# Mutations of an antibody Fv against a putative decoration protein

The target was a putative decoration protein: MAITEVFTHKQPLGNSDPAHTAYGPGELTASTPAMTPLMLDATSGKLTVWDGAHAGAATGILAVTADQNSAELAFYKSGSFRIEDVLWPSAVTDENIKRNAFAGTAISIV

The starting Fv, its heavy and light chains each numbered sequentially, was: VH: EVTLKESGPALVKPTQTLTLTCTFSGFSLTTISDEVGWIRQPPGKALEWLANIYGNDNKRYNPSLKNRLTISKDTSKNQVVLTMTNMDPVDTATYYCARVELYGFAVWGQGTMVTVSS VL: DIQMTQSPSSLSASVGDRVTITCLASEDIHNRLAWYQQKPGKAPKLLIYAADVLQSGVPSRFSGSGSGTDYTLTISSLQPEDFATYYCQQNYKFPWTFGGGTKVEIK

Modelled complex:
């Protein structure tokens, strides 16, 4: 069962699109910084780092730095995030892949 | 346990082509998430990035050397190969291969010294 | 290309001292900054990535901080085994680039 929380972070002048956080089971394999894109592992169903191989497969953005000992991860499931602030996999340099990484979710890349 | 080891000639003449092989173990180089890079270091100088290759065969090259570098892999042998054409004495350096994990060169080979002279 | 400027180029310090090394990027690198330690005759060793995340197995006396263009590596209590040259490296944009290095000598 996921619990949805809302918290507001500072935005540039003008409008804001508040980020909503959730918690879910994770299976990180190393210390992973906040702002890393996440995906669901097809076998375990747990959150892991988005591999960049499947366009549109990212499901959330890690909200708090976590590691392999973190049974649950805090992640953003909605909100507007600047493309330069997201920690994209190094293999992903194509802007279209980045902008569409979260297609079908409530996360917008701006 | 992840390991990488560089192999190739210690001495190369100017204008010749250098071929270096990185033999690794403890991981596979099969998906876009798998990444190996090459870095060199001239004696007493800073590190210089050369090229990266991904498991899906995507490649990135240092543009200052792009026309001289070719990177390839042989997944069945757990090898990455770097080729550098038209060698010059300024290319004398220790050459390293390294596995990239997330946002850094996490595991390095021991390096191989390549001297370019007549 | 993003230029990385390290300072100082060298320093000497005593065991137990707090040591700081700085790295300036020529443009915002959005925390895509790694720190490496290299001992003479050895390959570099990753200490910190994403500006402030400590690599597994690295002693907690090492820490990273900074944002934008300005980044710092801190050794909170220098130990004899910390004699080495330290390099920063940005991986925000290709080509990936390294700083010139900082040599740390123990008095």
């Amino acid at each position: 069962m996921a619990i949805t929380e809302v918290f507001t972070h500072k935005q540039p002048l003008g409008n804001s699109d508040p980020a909503h956080t959730a918690y879910g089971p994770g299976e990180l394999t190393a210390s992973t910084p906040a702002m890393t894109p996440l995906m669901l592992d097809a076998t375990s169903g747990k959150l892991t780092v988005w591999d960049g191989a499947h366009a549109g497969a990212a499901t959330g953005i890690l909200a708090v730095t976590a590691d392999q000992n973190s049974a649950e991860l805090a992640f953003y499931k909605s909100g507007s995030f600047r493309i330069e602030d997201v920690l994209w996999p190094s293999a992903v340099t194509d802007e279209n892949i980045k902008r569409n990484a979260f297609a079908g979710t409530a996360i917008s890349i701006v | 346990e992840v390991t990488l080891k560089e192999s190739g000639p210690a001495l190369v003449k100017p204008t010749q082509t250098l071929t270096l092989t990185c033999t690794f173990s403890g991981f596979s180089l099969t998906t876009i998430s798998d990444e190996v890079g090459w870095i060199r270091q001239p004696p007493g100088k800073a590190l210089e990035w050369l090229a990266n290759i991904y498991g899906n065969d995507n490649k990135r090259y240092n543009p200052s050397l792009k026309n001289r570098l070719t990177i390839s892999k042989d997944t069945s042998k757990n090898q990455v190969v770097l080729t550098m054409t038209n060698m010059d004495p300024v290319d004398t350096a220790t050459y390293y291969c390294a596995r990239v994990e997330l946002y850094g060169f996490a595991v390095w080979g021991q390096g191989t010294m390549v001297t370019v002279s007549s | 290309d993003i230029q990385m400027t390290q300072s100082p180029s060298s320093l000497s310090a005593s065991v137990g001292d707090r040591v700081t090394i700085t790295c300036l990027a020529s443009e915002d690198i959005h925390n895509r900054l790694a720190w490496y330690q290299q001992k003479p005759g050895k390959a570099p060793k990753l200490l910190i990535y994403a500006a402030d995340v400590l690599q597994s197995g690295v002693p907690s006396r090492f820490s990273g901080s900074g944002s934008g263009t300005d980044y710092t590596l801190t050794i909170s209590s220098l130990q004899p085994e910390d004699f080495a040259t330290y390099y920063c490296q940005q991986n925000y944009k290709f080509p990936w680039t390294f700083g010139g290095g900082t040599k740390v000598e123990i008095k």

All structures and binding outcomes were computed predictions, and none was measured experimentally.

## 1. R to L at light position 32

For R to L at position 32 in CDR-L1, predicted binding was higher. The arginine had hydrogen-bonded to the backbone of target E84 and V86 and rested against target L87. Leucine kept only the L87 contact, while light H30 gained a hydrogen bond to the E84 backbone. A nonpolar neighbour may have suited L87 better than a charged one. The mutation entered the parent sequence, the best design so far.

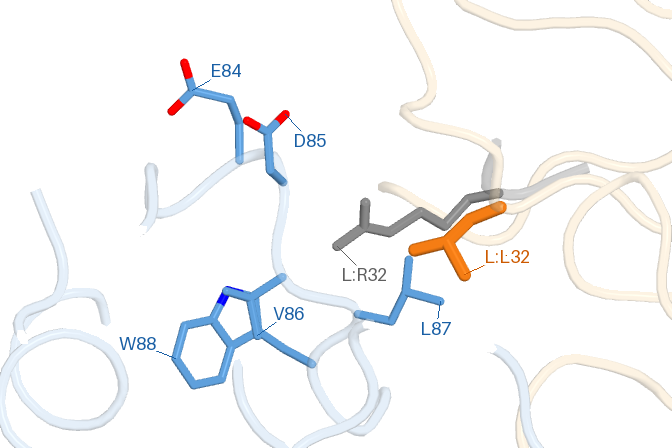
R (gray) to L (orange) at light position 32, with target E84, V86 and L87 in blue. Dashes in these pictures mark polar contacts in a single prediction; the discussion ignores those that don't recur across predictions.

## 2. I to T at heavy position 32

The variant with I to T at position 32 in CDR-H1, modelled with the target, was seemingly a far weaker binder than the parent sequence. Isoleucine had lain against target D51, G52, A53 and A91, whereas threonine retained only A53. The smaller, more polar side chain probably covered these loops too poorly on its own.

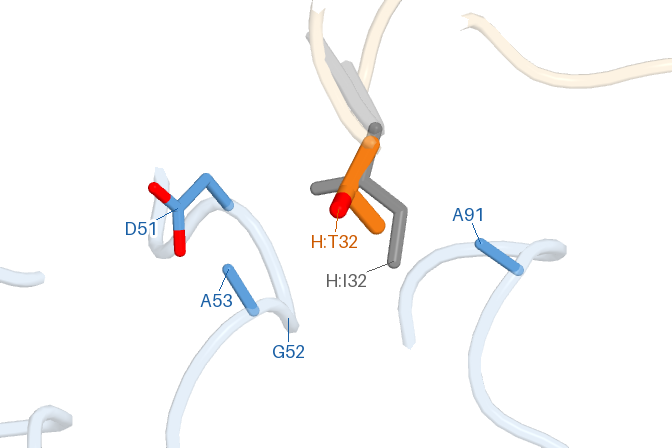
I to T at heavy position 32, with target D51, G52, A53 and A91.

## 3. R to Q at heavy position 60

With R to Q at position 60 in CDR-H2, the predicted grip on the target loosened greatly. Arginine had formed hydrogen bonds with target T93 and the backbone of target A91. Glutamine can also donate hydrogen bonds, but is shorter and uncharged. The variant could not be placed reliably, so its contacts were unknown.

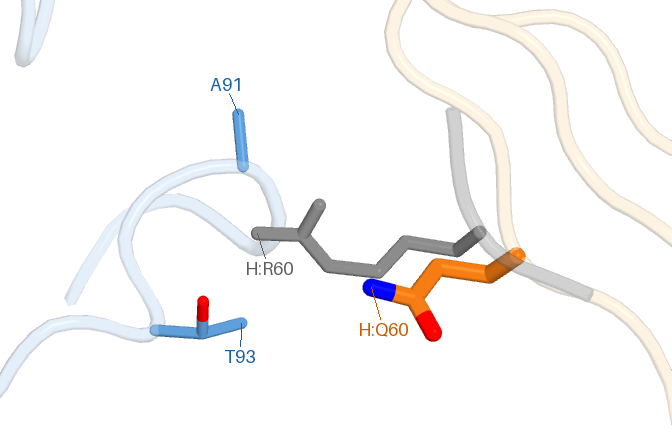
R to Q at heavy position 60, with target A91 and T93.

## 4. R to V at heavy position 60

Carrying R to V at position 60, the binder was impaired in predicted binding relative to the parent sequence. Valine made no lasting contact in place of the bonds to target A91 and T93, and heavy Y54 lost its hydrogen bond to the backbone of target S90. Shortening this side chain apparently unsettled a neighbouring interaction too.

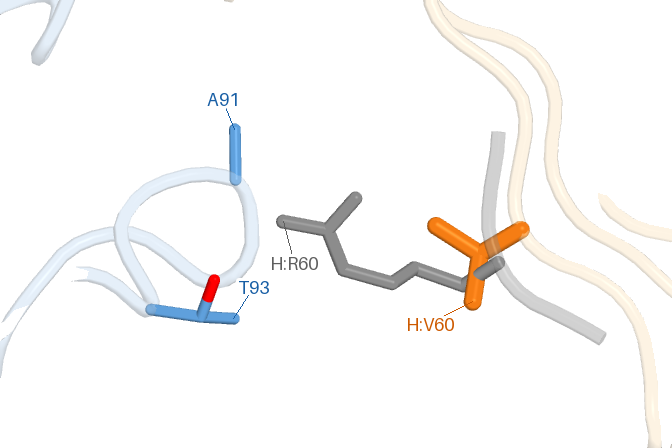
R to V at heavy position 60, with target A91 and T93.

## 5. Y to N at light position 49

For Y to N at framework position 49, computed binding was far lower. Tyrosine had leaned on target S31 and hydrogen-bonded to its backbone. No dependable placement emerged for the variant, but asparagine was plausibly too short to reach that loop.

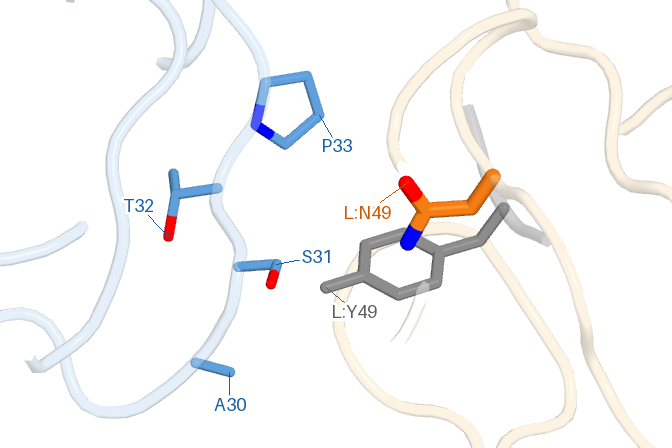
Y to N at light position 49, with target A30 to P33.

## 6. Y to R at heavy position 54

Modelled in complex, the variant with Y to R at position 54 in CDR-H2 appeared a much weaker binder. Tyrosine had fitted against target S90 and A91, hydrogen-bonding to the side chain and backbone of S90. The variant's geometry was uncertain, though a flexible, charged arginine would be unlikely to reproduce a flat ring with a precisely held hydroxyl.

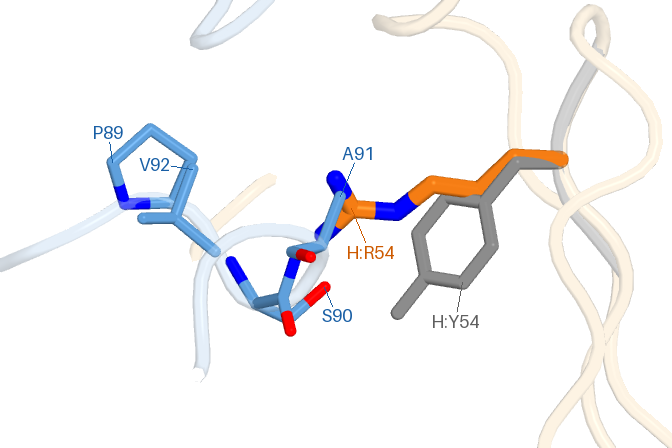
Y to R at heavy position 54, overlaid on the earlier pose, with target P89 to V92.

## 7. Y to F at heavy position 103

With Y to F at position 103 in CDR-H3, the modelled grip tightened. Removing the hydroxyl gave up hydrogen bonds to target T36 and the backbone of target L87, but the ring stayed against target P33 and L87. Those bonds may not have repaid the cost of stripping water from the hydroxyl. The parent sequence acquired heavy F103.

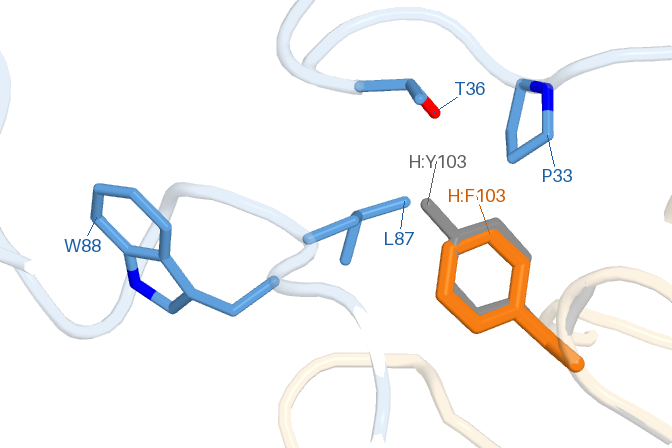
Y to F at heavy position 103, with target P33, T36 and L87.

## 8. S to N at heavy position 33

Carrying S to N at position 33 in CDR-H1, the binder was predicted to bind less well than the parent sequence. Serine had only grazed target D51, and asparagine settled against it more fully. This added contact did not explain the decline.

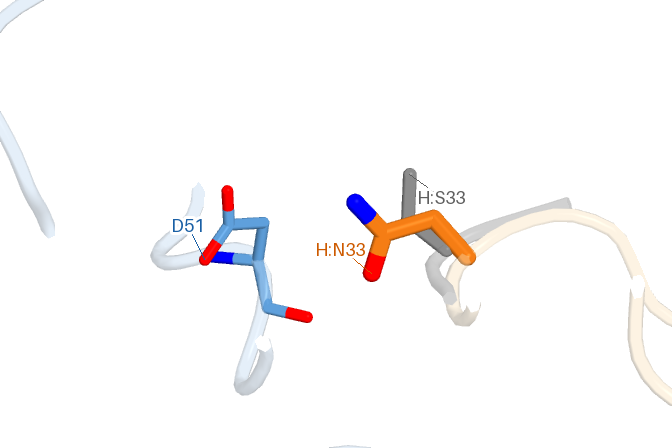
S to N at heavy position 33, with target D51.

## 9. R to T at heavy position 60

For R to T at position 60, expected binding was much lower. Arginine in the parent sequence had hydrogen-bonded to target T93, while the variant's contacts could not be assigned with confidence. Like glutamine and valine, threonine lacked arginine's length and charge, either of which may have mattered.

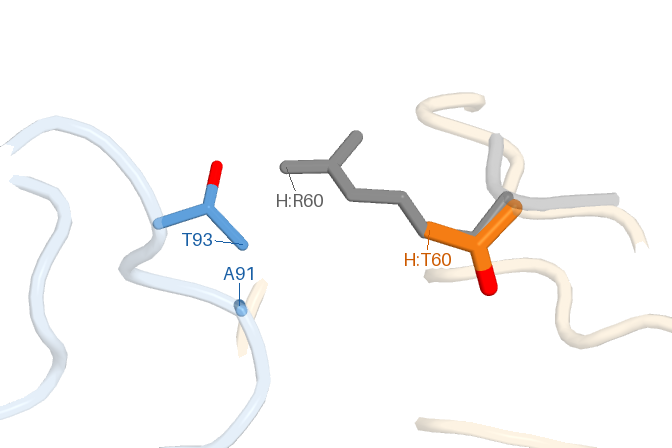
R to T at heavy position 60, with target A91 and T93.

## 10. F to S at heavy position 103

The variant with F to S at position 103 was, as modelled, seemingly a far weaker binder. The ring had covered target P33 and L87, and without it no reliable arrangement was found. Together with trial 7, this suggested that the site valued nonpolar bulk over a hydroxyl.

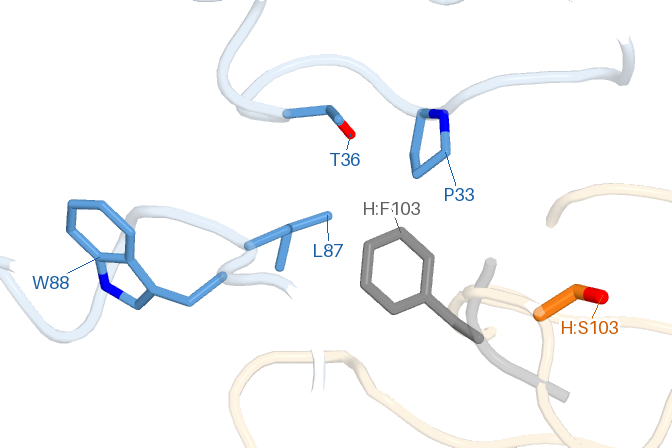
F to S at heavy position 103, overlaid on the earlier pose, with target P33, T36 and L87.

## 11. L to D at heavy position 102

With L to D at position 102 in CDR-H3, the computed grip loosened sharply. Leucine had made a hydrophobic contact with V49, on a strand of the target. The variant's position was unresolved, but burying a carboxylate beside valine would probably be costly.

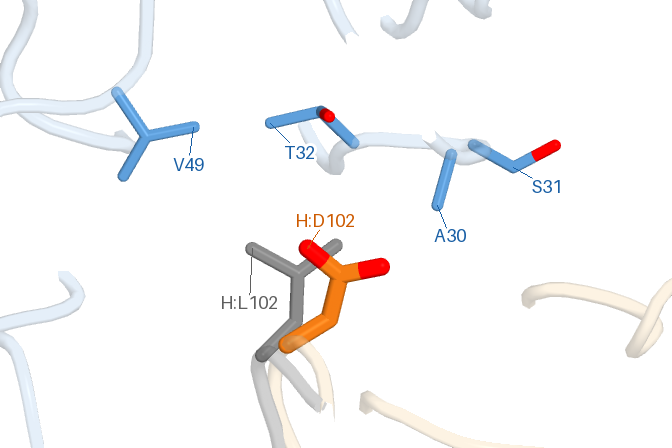
L to D at heavy position 102, overlaid on the earlier pose, with target A30 to T32 and V49.

## 12. I to Y at heavy position 32 and R to A at heavy position 60

Carrying I to Y at position 32 and R to A at position 60, the binder was severely impaired in predicted binding. Isoleucine had contacted target D51, A53 and A91, and arginine had hydrogen-bonded to target T93. Neither replacement could be located confidently. Losing arginine might have sufficed, given earlier trials, so the effect of tyrosine remained unknown.

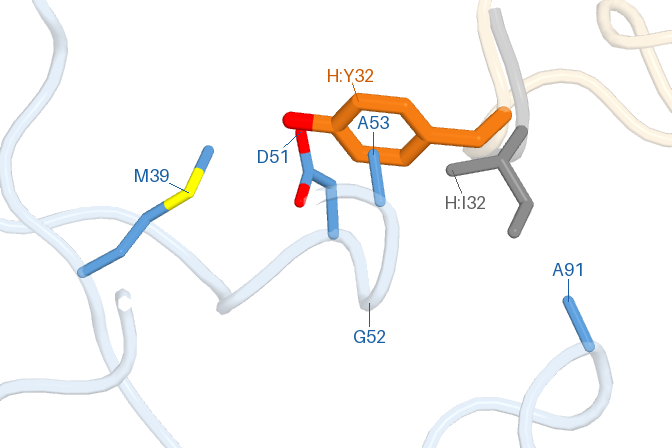
I to Y at heavy position 32, overlaid on the earlier pose, with target D51, G52, A53 and A91.

## 13. N to L at light position 31 and Y to R at light position 92

For N to L at position 31 in CDR-L1 with Y to R at position 92 in CDR-L3, predicted binding was higher. Position 31 made no persistent target contact before or after. Tyrosine had only brushed target E84, a helix residue, whereas arginine lay against it and hydrogen-bonded to its backbone. A positive charge may also have suited this acidic spot, although neither mutation was tested alone. Both joined the parent sequence.

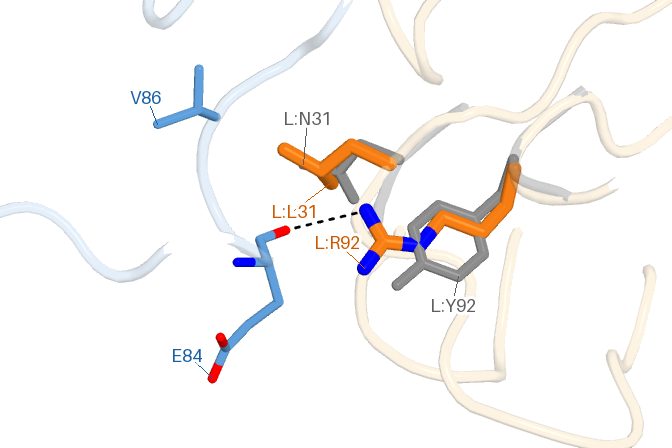
Y to R at light position 92 and N to L at light position 31, with target E84 and V86.

## 14. R to K at heavy position 60

Modelled with the target, the variant with R to K at position 60 seemed little different as a binder. In this parent sequence arginine only skimmed target A91 and T93, and lysine skimmed T93. Length and positive charge may therefore have counted for more than any particular hydrogen bond. Arginine was retained.

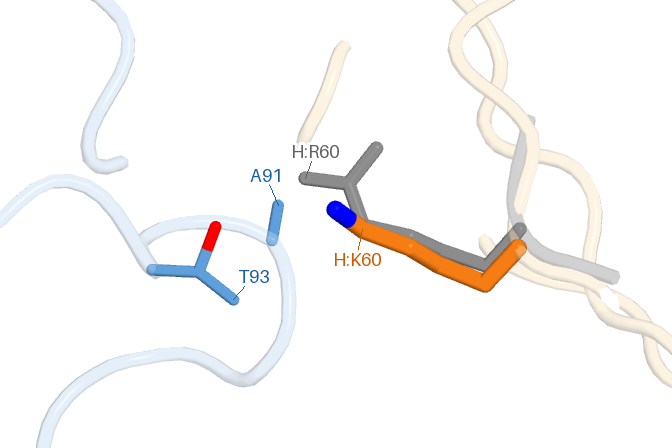
R to K at heavy position 60, with target A91 and T93.

## 15. I to T at heavy position 32 and S to N at heavy position 33

With I to T at position 32 and S to N at position 33, the predicted grip neither tightened nor loosened appreciably. Isoleucine's packing against target G52, A53 and A91 dwindled to glancing contacts. Where serine had grazed target D51, asparagine hydrogen-bonded to the backbone of target W50 and D51 and pressed against D51 and P89. Elsewhere, packing was lost between heavy L102 and target V49, light R92 and target E84, and light F94 and target T93.

Each mutation alone had been unfavourable in an earlier parent sequence. Threonine perhaps made room for asparagine, although the changed background could also have contributed. The pair was not carried forward.

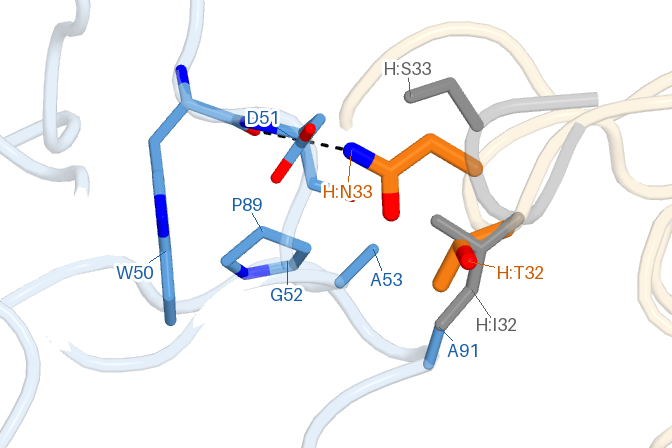
I to T at heavy position 32 and S to N at heavy position 33, with target W50 to A53, P89 and A91.

## 16. Y to N at heavy position 54

Carrying Y to N at position 54, the binder was greatly impaired in computed binding relative to the parent sequence. Tyrosine had hydrogen-bonded to target S90 and covered S90 and A91, while the variant gave no trustworthy structure. As with arginine here, hydrogen-bonding capacity without the ring was apparently insufficient.

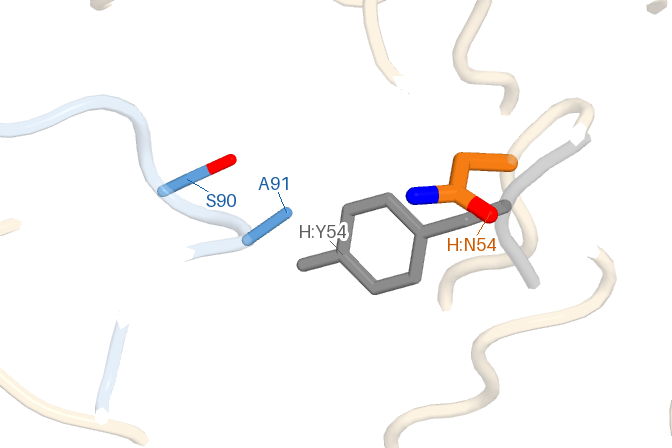
Y to N at heavy position 54, with target S90 and A91.

## The final design and the target's preferences

The best design was that of trial 13: VH: EVTLKESGPALVKPTQTLTLTCTFSGFSLTTISDEVGWIRQPPGKALEWLANIYGNDNKRYNPSLKNRLTISKDTSKNQVVLTMTNMDPVDTATYYCARVELFGFAVWGQGTMVTVSS VL: DIQMTQSPSSLSASVGDRVTITCLASEDIHLLLAWYQQKPGKAPKLLIYAADVLQSGVPSRFSGSGSGTDYTLTISSLQPEDFATYYCQQNRKFPWTFGGGTKVEIK

It combined R to L at light position 32, N to L at light position 31, Y to R at light position 92 and Y to F at heavy position 103. It was predicted to bind far better than the starting Fv, with a confidently modelled interface.

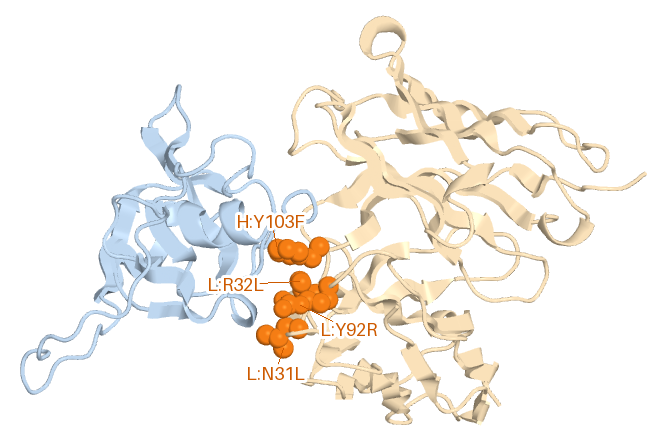
The final complex, with the target pale blue, the binder pale orange and the mutated side chains as orange spheres.

The predictions favoured nonpolar side chains on the target's hydrophobic spots: heavy F103 on P33 and L87, light L32 on L87, heavy L102 on V49, and heavy I32 on G52, A53 and A91. They favoured tyrosine at heavy 54 and light 49, combining packing with hydrogen bonds at target S90 and S31 respectively, and a long, positive residue at heavy 60. Light R92 beside target E84 was favoured in company with light L31. Heavy E35 and light H30, A50, V53, F94 and W96 also met the target but were never varied.

The predictions argued against replacing the rings at heavy 54, heavy 103 or light 49 with non-aromatic polar residues, placing an acid at heavy 102, or putting a shorter, neutral residue at heavy 60. Heavy T32 and N33 were tolerated only when tried together. Hydrogen bonds alone were a poor guide, since predicted binding improved at light 32 and heavy 103 when those side chains surrendered such bonds and kept their nonpolar contacts.